User: The target is a methyltransferase family protein.

Target sequence: MGLRPGQRVLDLGCGTGRALPALRAQVGVDGMVSGVDLTPAMLRAALREGRDADGQLLLADACRLPLRTGAADAVFSAGLINHVPDPAAALREWARVTTPDGVLLLFHPSGRAERAARHGRPLDPDDLTAEENLTPALRVAGWHIEVYEDARHHFLARATAPAPSSEHTARRPRHPPRLLYGRGPVGDHR

Starting minibinder sequence: MSEKIEIFDGSISLDNITEVEEIAENSYLIRYTQPNGEEIRLGIQFPKDLYEIVKKLLKKKKK

Predicted starting complex, target first:
């Protein structure tokens, strides 16, 4: 997975926190782990399961995180990206909170074909997690994909955030999500 | 002595909290104001002792 002791990792769309123990095991006692979910019932269930021993549980919108730019070394998400209202914006927000050279890991315990078959449906060519759709979406949002695996028994995409450069900011100004503070427009200052 | 709640990669001053509600045991929904005036809502866990302090601070601000 590429996590190292002492790193800071987010589980976006953590649900009841099933992944948090494994993330904690990889980053160790000196690392930081947080699970983020928008649903109060999911976080109450995570608390009943004792998941707050594995990481801090945040009730927040993963598409507008209340975290600073570069707050995490890695972002993990299982099963969320196909269900957010604006996946492109979500991927940009996830890149914002990830340090340069940090990692994004998108995971499912079953591949796309296996999941489609279980629901009695053919593969959807517009599925964002199909490699031909995911790779450019990640790149536009600032991620460089390094691993893509879509097998019967798992789905895994790993990408890295690029190092900051002046070329990244040329002629493409962006506003961070307005509701949750991040980098604001600098020109409003002075 | 510390008047802050730790968050993943930062802290929240208790003086900046404008609302607090318990949503589960040791889990609270807070509203706090950043220096730029923006309000943020966040569900977070912290000790009940801090929750009692926040409630007292909020009562002192009301009439």

Advisor: All the structures and outcomes discussed here are computed predictions rather than measurements, so real binding may differ.

User: The first trial mutates the binder with F8W in a loop, plus E39L and G43I in strand 5. How does it fare?

Advisor: It ranks lower than the starting design, which remains the incumbent, meaning the best design so far. The mutations enlarge an aromatic ring, remove a negative charge and give a glycine position a branched side chain. Neither design is placed reliably on the target, so contacts cannot explain the drop.

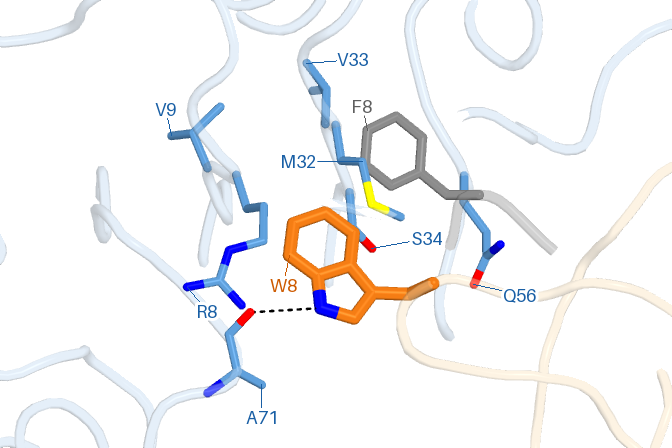
F8W near target V9, M32 and S34, with the old binder overlaid on the new pose, the old side chain gray, the new one orange and target residues blue. Only one of the repeated predictions is pictured each time, with dashes for its possible hydrogen bonds; some don't hold up in repeat predictions, and the text doesn't count them.

User: What about F8E, with Q34D in strand 4 and I40E in strand 5?

Advisor: By the model, this variant is less likely to bind than the incumbent. All three mutations add negative charge, two at the expense of hydrophobic side chains, but the binding geometry remains unresolved.

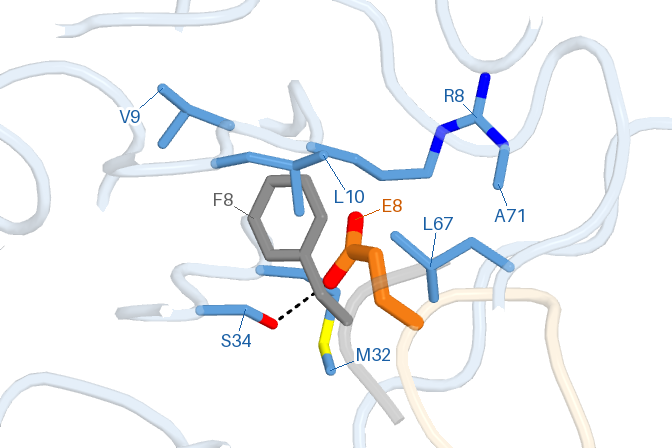
F8E beside target R8, L10 and L67, with the old binder superposed on the new pose.

User: And F8R and Q34P, together with Q45I in strand 5?

Advisor: That combination ranks lower. Proline lacks the backbone NH that strands use to pair, which could matter at position 34, though there is no trustworthy complex to check this against.

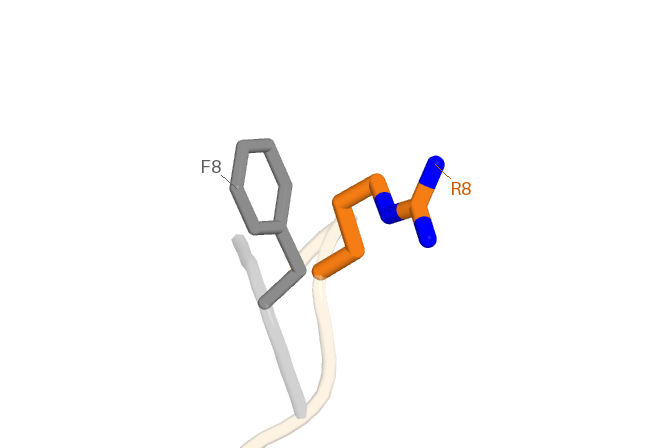
F8R, with the old binder laid over the new pose and no target residue near enough to draw.

User: How do F8M and E39Q do?

Advisor: They rank about level with the incumbent and are not kept. Both are mild changes: methionine is still hydrophobic, and glutamine resembles glutamate without its charge. Where the binder sits is still uncertain.

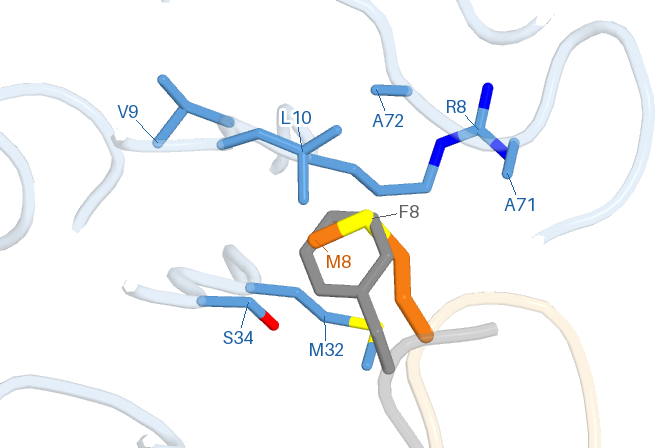
F8M among target V9, L10, M32 and A72.

User: What happens with I7M in the loop and I44E in strand 5?

Advisor: The design ranks lower. One branched hydrophobic side chain becomes more flexible and another becomes charged, but without a dependable pose the cause is unclear.

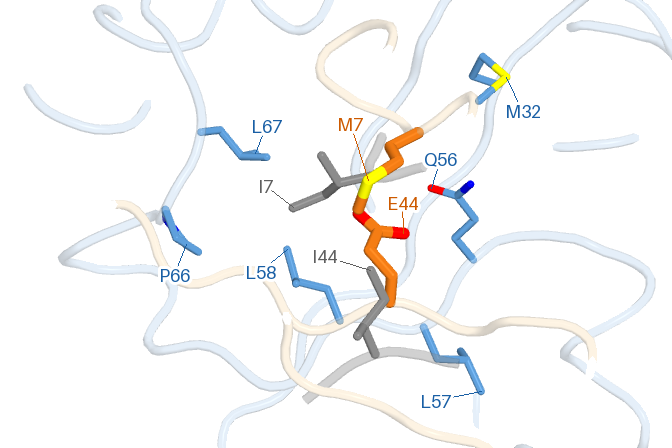
I44E and I7M with target M32, Q56, L58 and P66.

User: Suppose the loop takes D9P and strand 5 takes E39K?

Advisor: The model rates binding less likely. Proline restricts the loop's backbone and lysine reverses a charge, yet no well-defined interface emerges to show which matters.

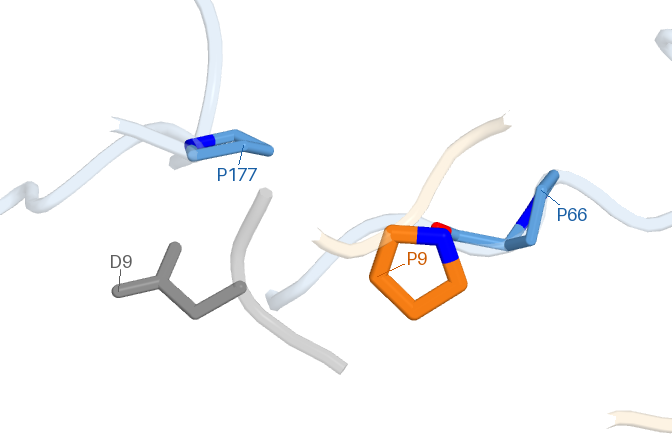
D9P near target P66 and P177, with the old binder aligned to the new pose.

User: What does pairing I7E with Q34F do?

Advisor: It puts the variant lower than the incumbent. The loop gains an acid and strand 4 an aromatic ring, and the placement is again too uncertain to interpret.

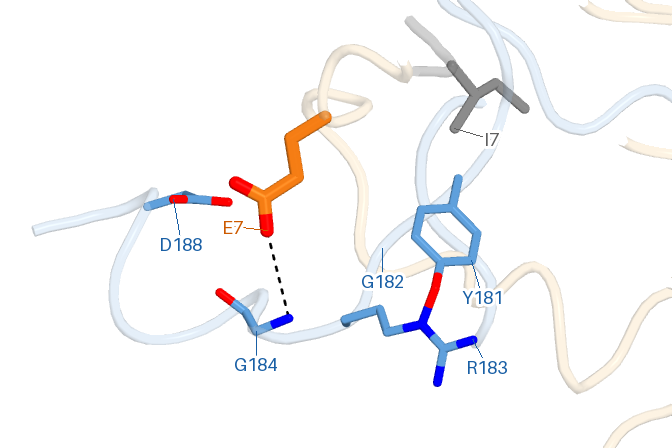
I7E near target Y181, R183 and D188, with the old binder overlaid on the new pose.

User: How about I7Q, D9M and Q45W?

Advisor: This trial ranks lower, so the starting design stays. Position 7 turns polar while positions 9 and 45 turn hydrophobic, with no reliable contacts to account for the result.

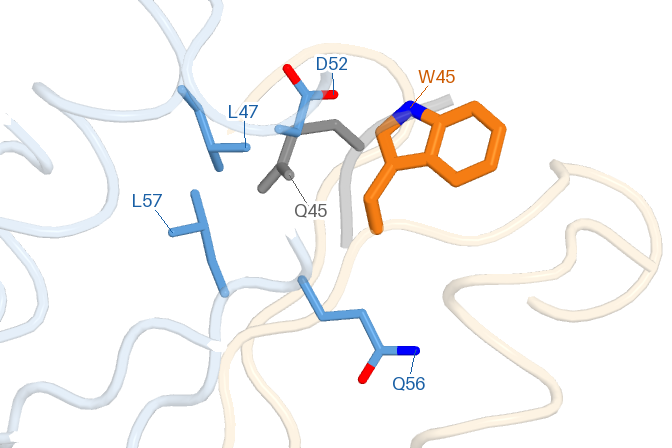
Q45W with target L47, D52, Q56 and L57.

User: What comes of E6Q in strand 1 and E38D in strand 5?

Advisor: The pair ranks far higher and makes the new incumbent. The binder now has a well-defined predicted position, in which its Q6 makes a backbone hydrogen bond to target Q56 and its D38 forms a salt bridge with target R64. Removing a charge at 6 or shortening the acid at 38 may favor this arrangement, but the trial cannot separate the two.

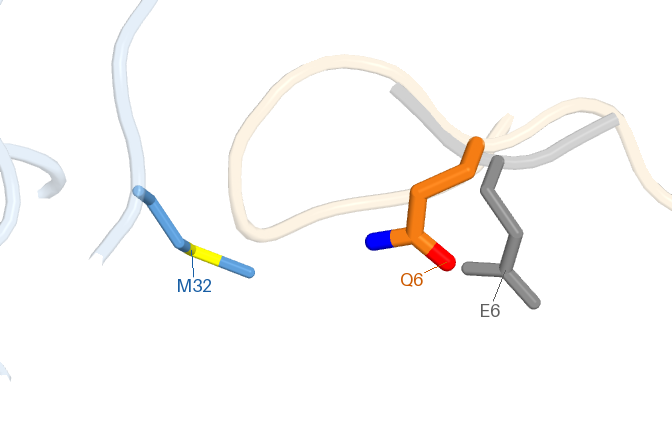
E6Q next to target M32.

User: Building on that, what about F8E with L50G in helix 1?

Advisor: The variant is far less likely to bind, by the model, and is dropped. In the incumbent, binder F8 nestles among target R8, V9, L10, M32, V33, S34, L67, A71 and A72, with a backbone hydrogen bond to Q56. Binder L50 has no consistent target contact. After the mutations, the defined pose is gone. A charge probably suits that largely hydrophobic pocket poorly, although glycine could also destabilize the helix.

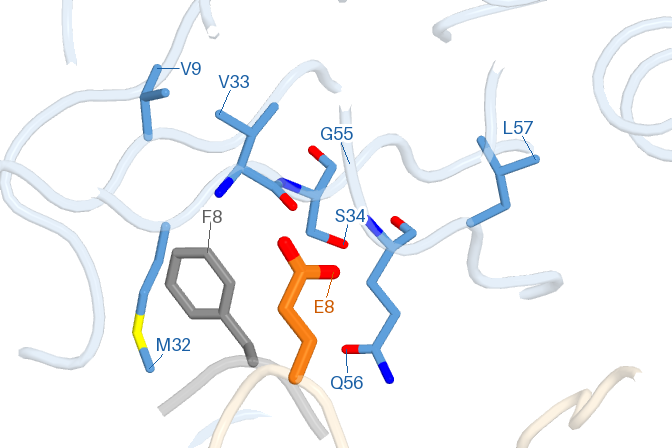
F8E near target V9, M32 and Q56, with the variant superposed on the earlier design's pose.

User: How do the strand 5 mutations I40Q and R41S fare?

Advisor: They rank higher, and both carry forward. Before, binder I40 only grazes target P66, and binder R41 only grazes target L59. Now Q40 rests against P66, while S41 lies against L59 and pairs with it through a hydrogen bond between backbones. The binder's D38 loses its salt bridge to target R64, so that bridge appears dispensable. Closer strand pairing plausibly explains the gain, though neither mutation is tested alone.

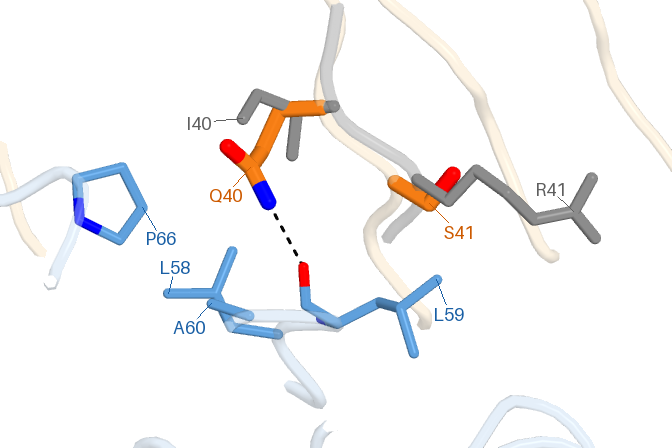
I40Q and R41S beside target L58, L59 and P66, with the old binder laid over the new pose.

User: And L42V with Q45L, further along that strand?

Advisor: The result ranks lower than the incumbent. Binder position 42 keeps target L58 but trades Q56 for P66. Position 45 leaves target D52 for L43, R44 and L47 and gains a backbone hydrogen bond with L57, while binder F46 picks up target L47. These added contacts do not explain a decline. Losing a polar partner for D52 might, but the smaller valine could also contribute.

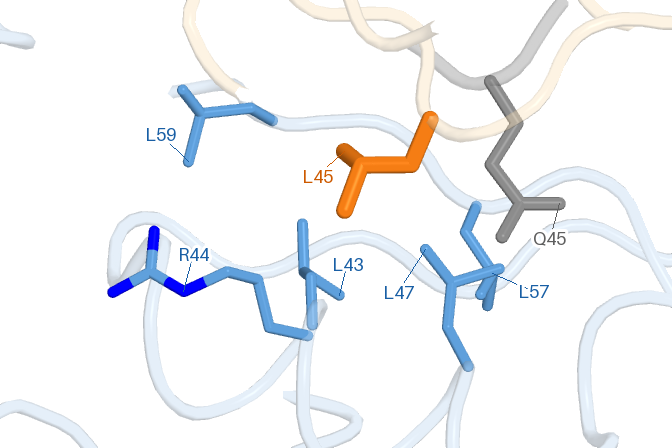
Q45L among target L43, R44, L47 and L57, with the old binder aligned to the new pose.

User: What about D9H, along with I23A in strand 3?

Advisor: Predicted binding becomes far less likely. Binder D9 lies against target L67, R68 and A71, holding R68 by both a salt bridge and a hydrogen bond to its backbone. H9 retains only the L67 contact. Binder position 23 touches target L47 as either isoleucine or alanine. Losing the acid's grip on R68 therefore looks the likelier cause, though it is not isolated.

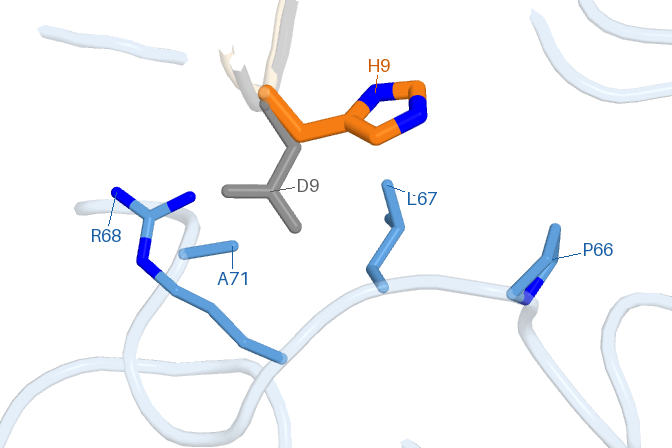
D9H with target P66, L67, R68 and A71.

User: How does L29F in strand 4 do with L42I?

Advisor: The ranking is essentially unchanged, and the incumbent stays. Binder L29 touches target R44, whereas the larger F29 also reaches L47 and L59. Binder I42 keeps target Q56 but loses L58. Elsewhere, binder I7 meets target Q56 and binder I23 meets target R44. The gains and the loss may offset each other, or may simply matter little.

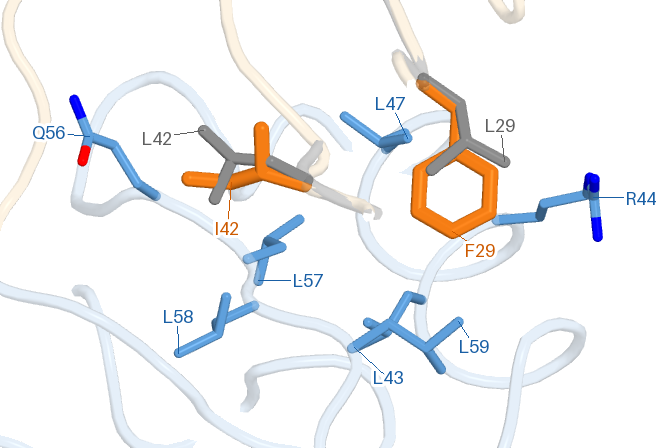
L29F and L42I with target R44, L47, Q56, L58 and L59.

User: What happens with F8G and Q40Y?

Advisor: This variant ranks far lower. Glycine removes the ring that fills the target pocket around V9, L10 and M32, and tyrosine adds bulk where binder Q40 meets target P66. The model can no longer place the binder with confidence. An emptied pocket is a reasonable explanation, but Q40Y may share the blame.

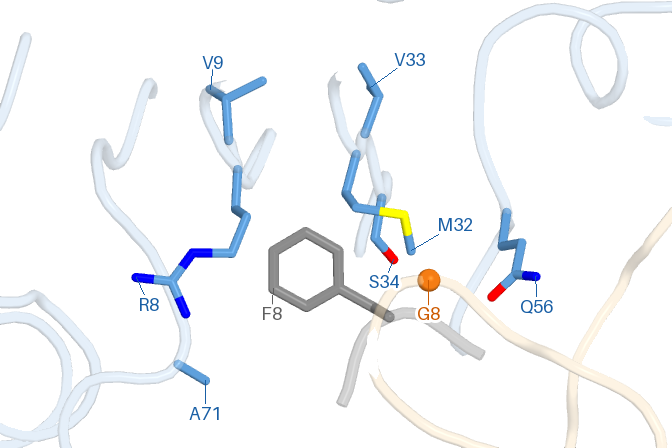
F8G near target V9, M32 and A71, with the variant overlaid on the earlier design's pose.

User: And F8E combined with Q45L?

Advisor: By the model, it is far less likely to bind. The incumbent has F8 in the target's pocket and Q45 against target D52, while the variant has no settled position. Both mutations appear in earlier trials that rank lower, so either may hurt, although burying a charge is probably the more costly.

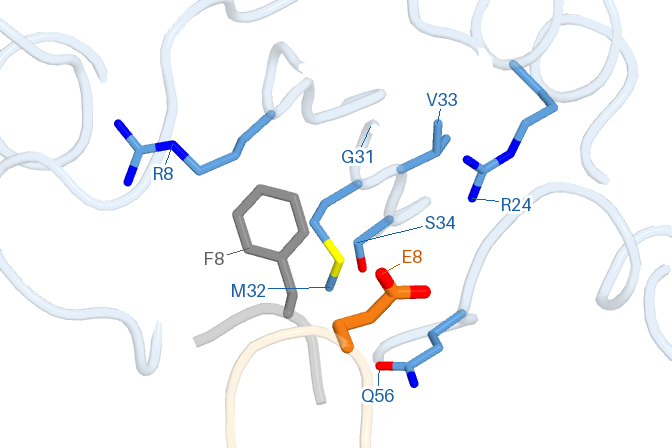
F8E near target R8, R24 and M32, with the variant aligned to the earlier design's pose.

User: What do L29F, L42I and Q45R give together?

Advisor: They rank higher, and all three enter the incumbent. Binder Q45 only rests against target D52, whereas R45 forms a salt bridge with it and also touches A53. The pose shifts, and binder F29 extends from target R44 to L43, L47 and L59. Binder I42 keeps target Q56 but not L58, binder I7 gains Q56, and binder I23 gains target R44 and R48.

Since L29F and L42I alone leave the ranking about level, Q45R makes the difference in this background, probably because its long, positive side chain complements the target's acid.

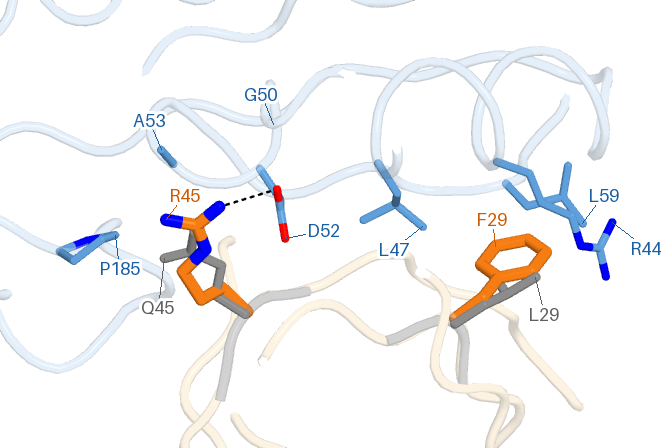
L29F and Q45R with target R44, L47, D52, A53 and L59.

User: How about F8M with F29V?

Advisor: It ranks lower, so neither mutation is kept. The pose shifts, and binder M8 stays in the pocket but loses target S34, A71 and the backbone hydrogen bond to Q56. Binder V29 reaches only target L43, and binder I7 loses target Q56. Both replacements seem to fill their sites less fully. The earlier trial containing F8M comes out level, but from a design with no defined pose, so it cannot tell us which mutation matters here.

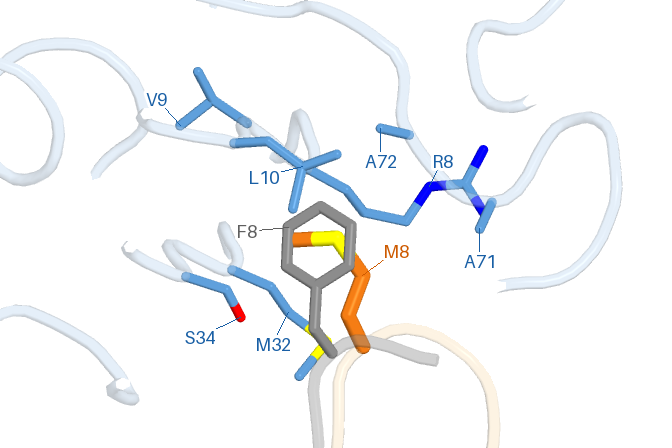
F8M among target V9, L10, M32 and A72, with the old binder superposed on the new pose.

User: Which design is best overall?

Advisor: The one carrying E6Q, L29F, E38D, I40Q, R41S, L42I and Q45R. It ranks far higher than the start, and its interface is predicted with confidence.

Final sequence: MSEKIQIFDGSISLDNITEVEEIAENSYFIRYTQPNGDEQSIGIRFPKDLYEIVKKLLKKKKK

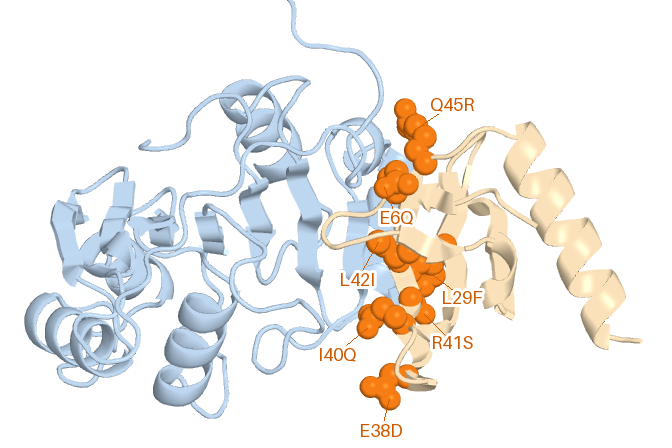
The whole final complex, with the target pale blue, the binder pale orange and side chains that differ from the start as orange spheres.

User: What does this target want from a binder?

Advisor: The predictions favor a loop with phenylalanine at binder position 8, filling the target pocket around V9, L10, M32 and A72, and aspartate at 9, pairing with target R68.

They also favor a strand running alongside the target's own. Binder S41 and G43, both small, make backbone hydrogen bonds with target L59 and L57 respectively. The binder's polar Q40 bonds to the backbone of target L59 and touches L58 and P66, while binder Q6, I7, I42 and I44 gather around target Q56.

Toward the target's helical surface, the preferred design has arginine at 45 for target D52, which also hydrogen-bonds with binder S27, and an acid at 21 for target R44. Hydrophobic binder residues I23 and F29 cover target R44 and L47, although F29 has no demonstrated benefit of its own.

The predictions disfavor designs with a charge or glycine at 8, without the acid at 9, with leucine at 45, or with smaller side chains at 23 and 29. Each of those changes is tried alongside others, so these cautions are inferences.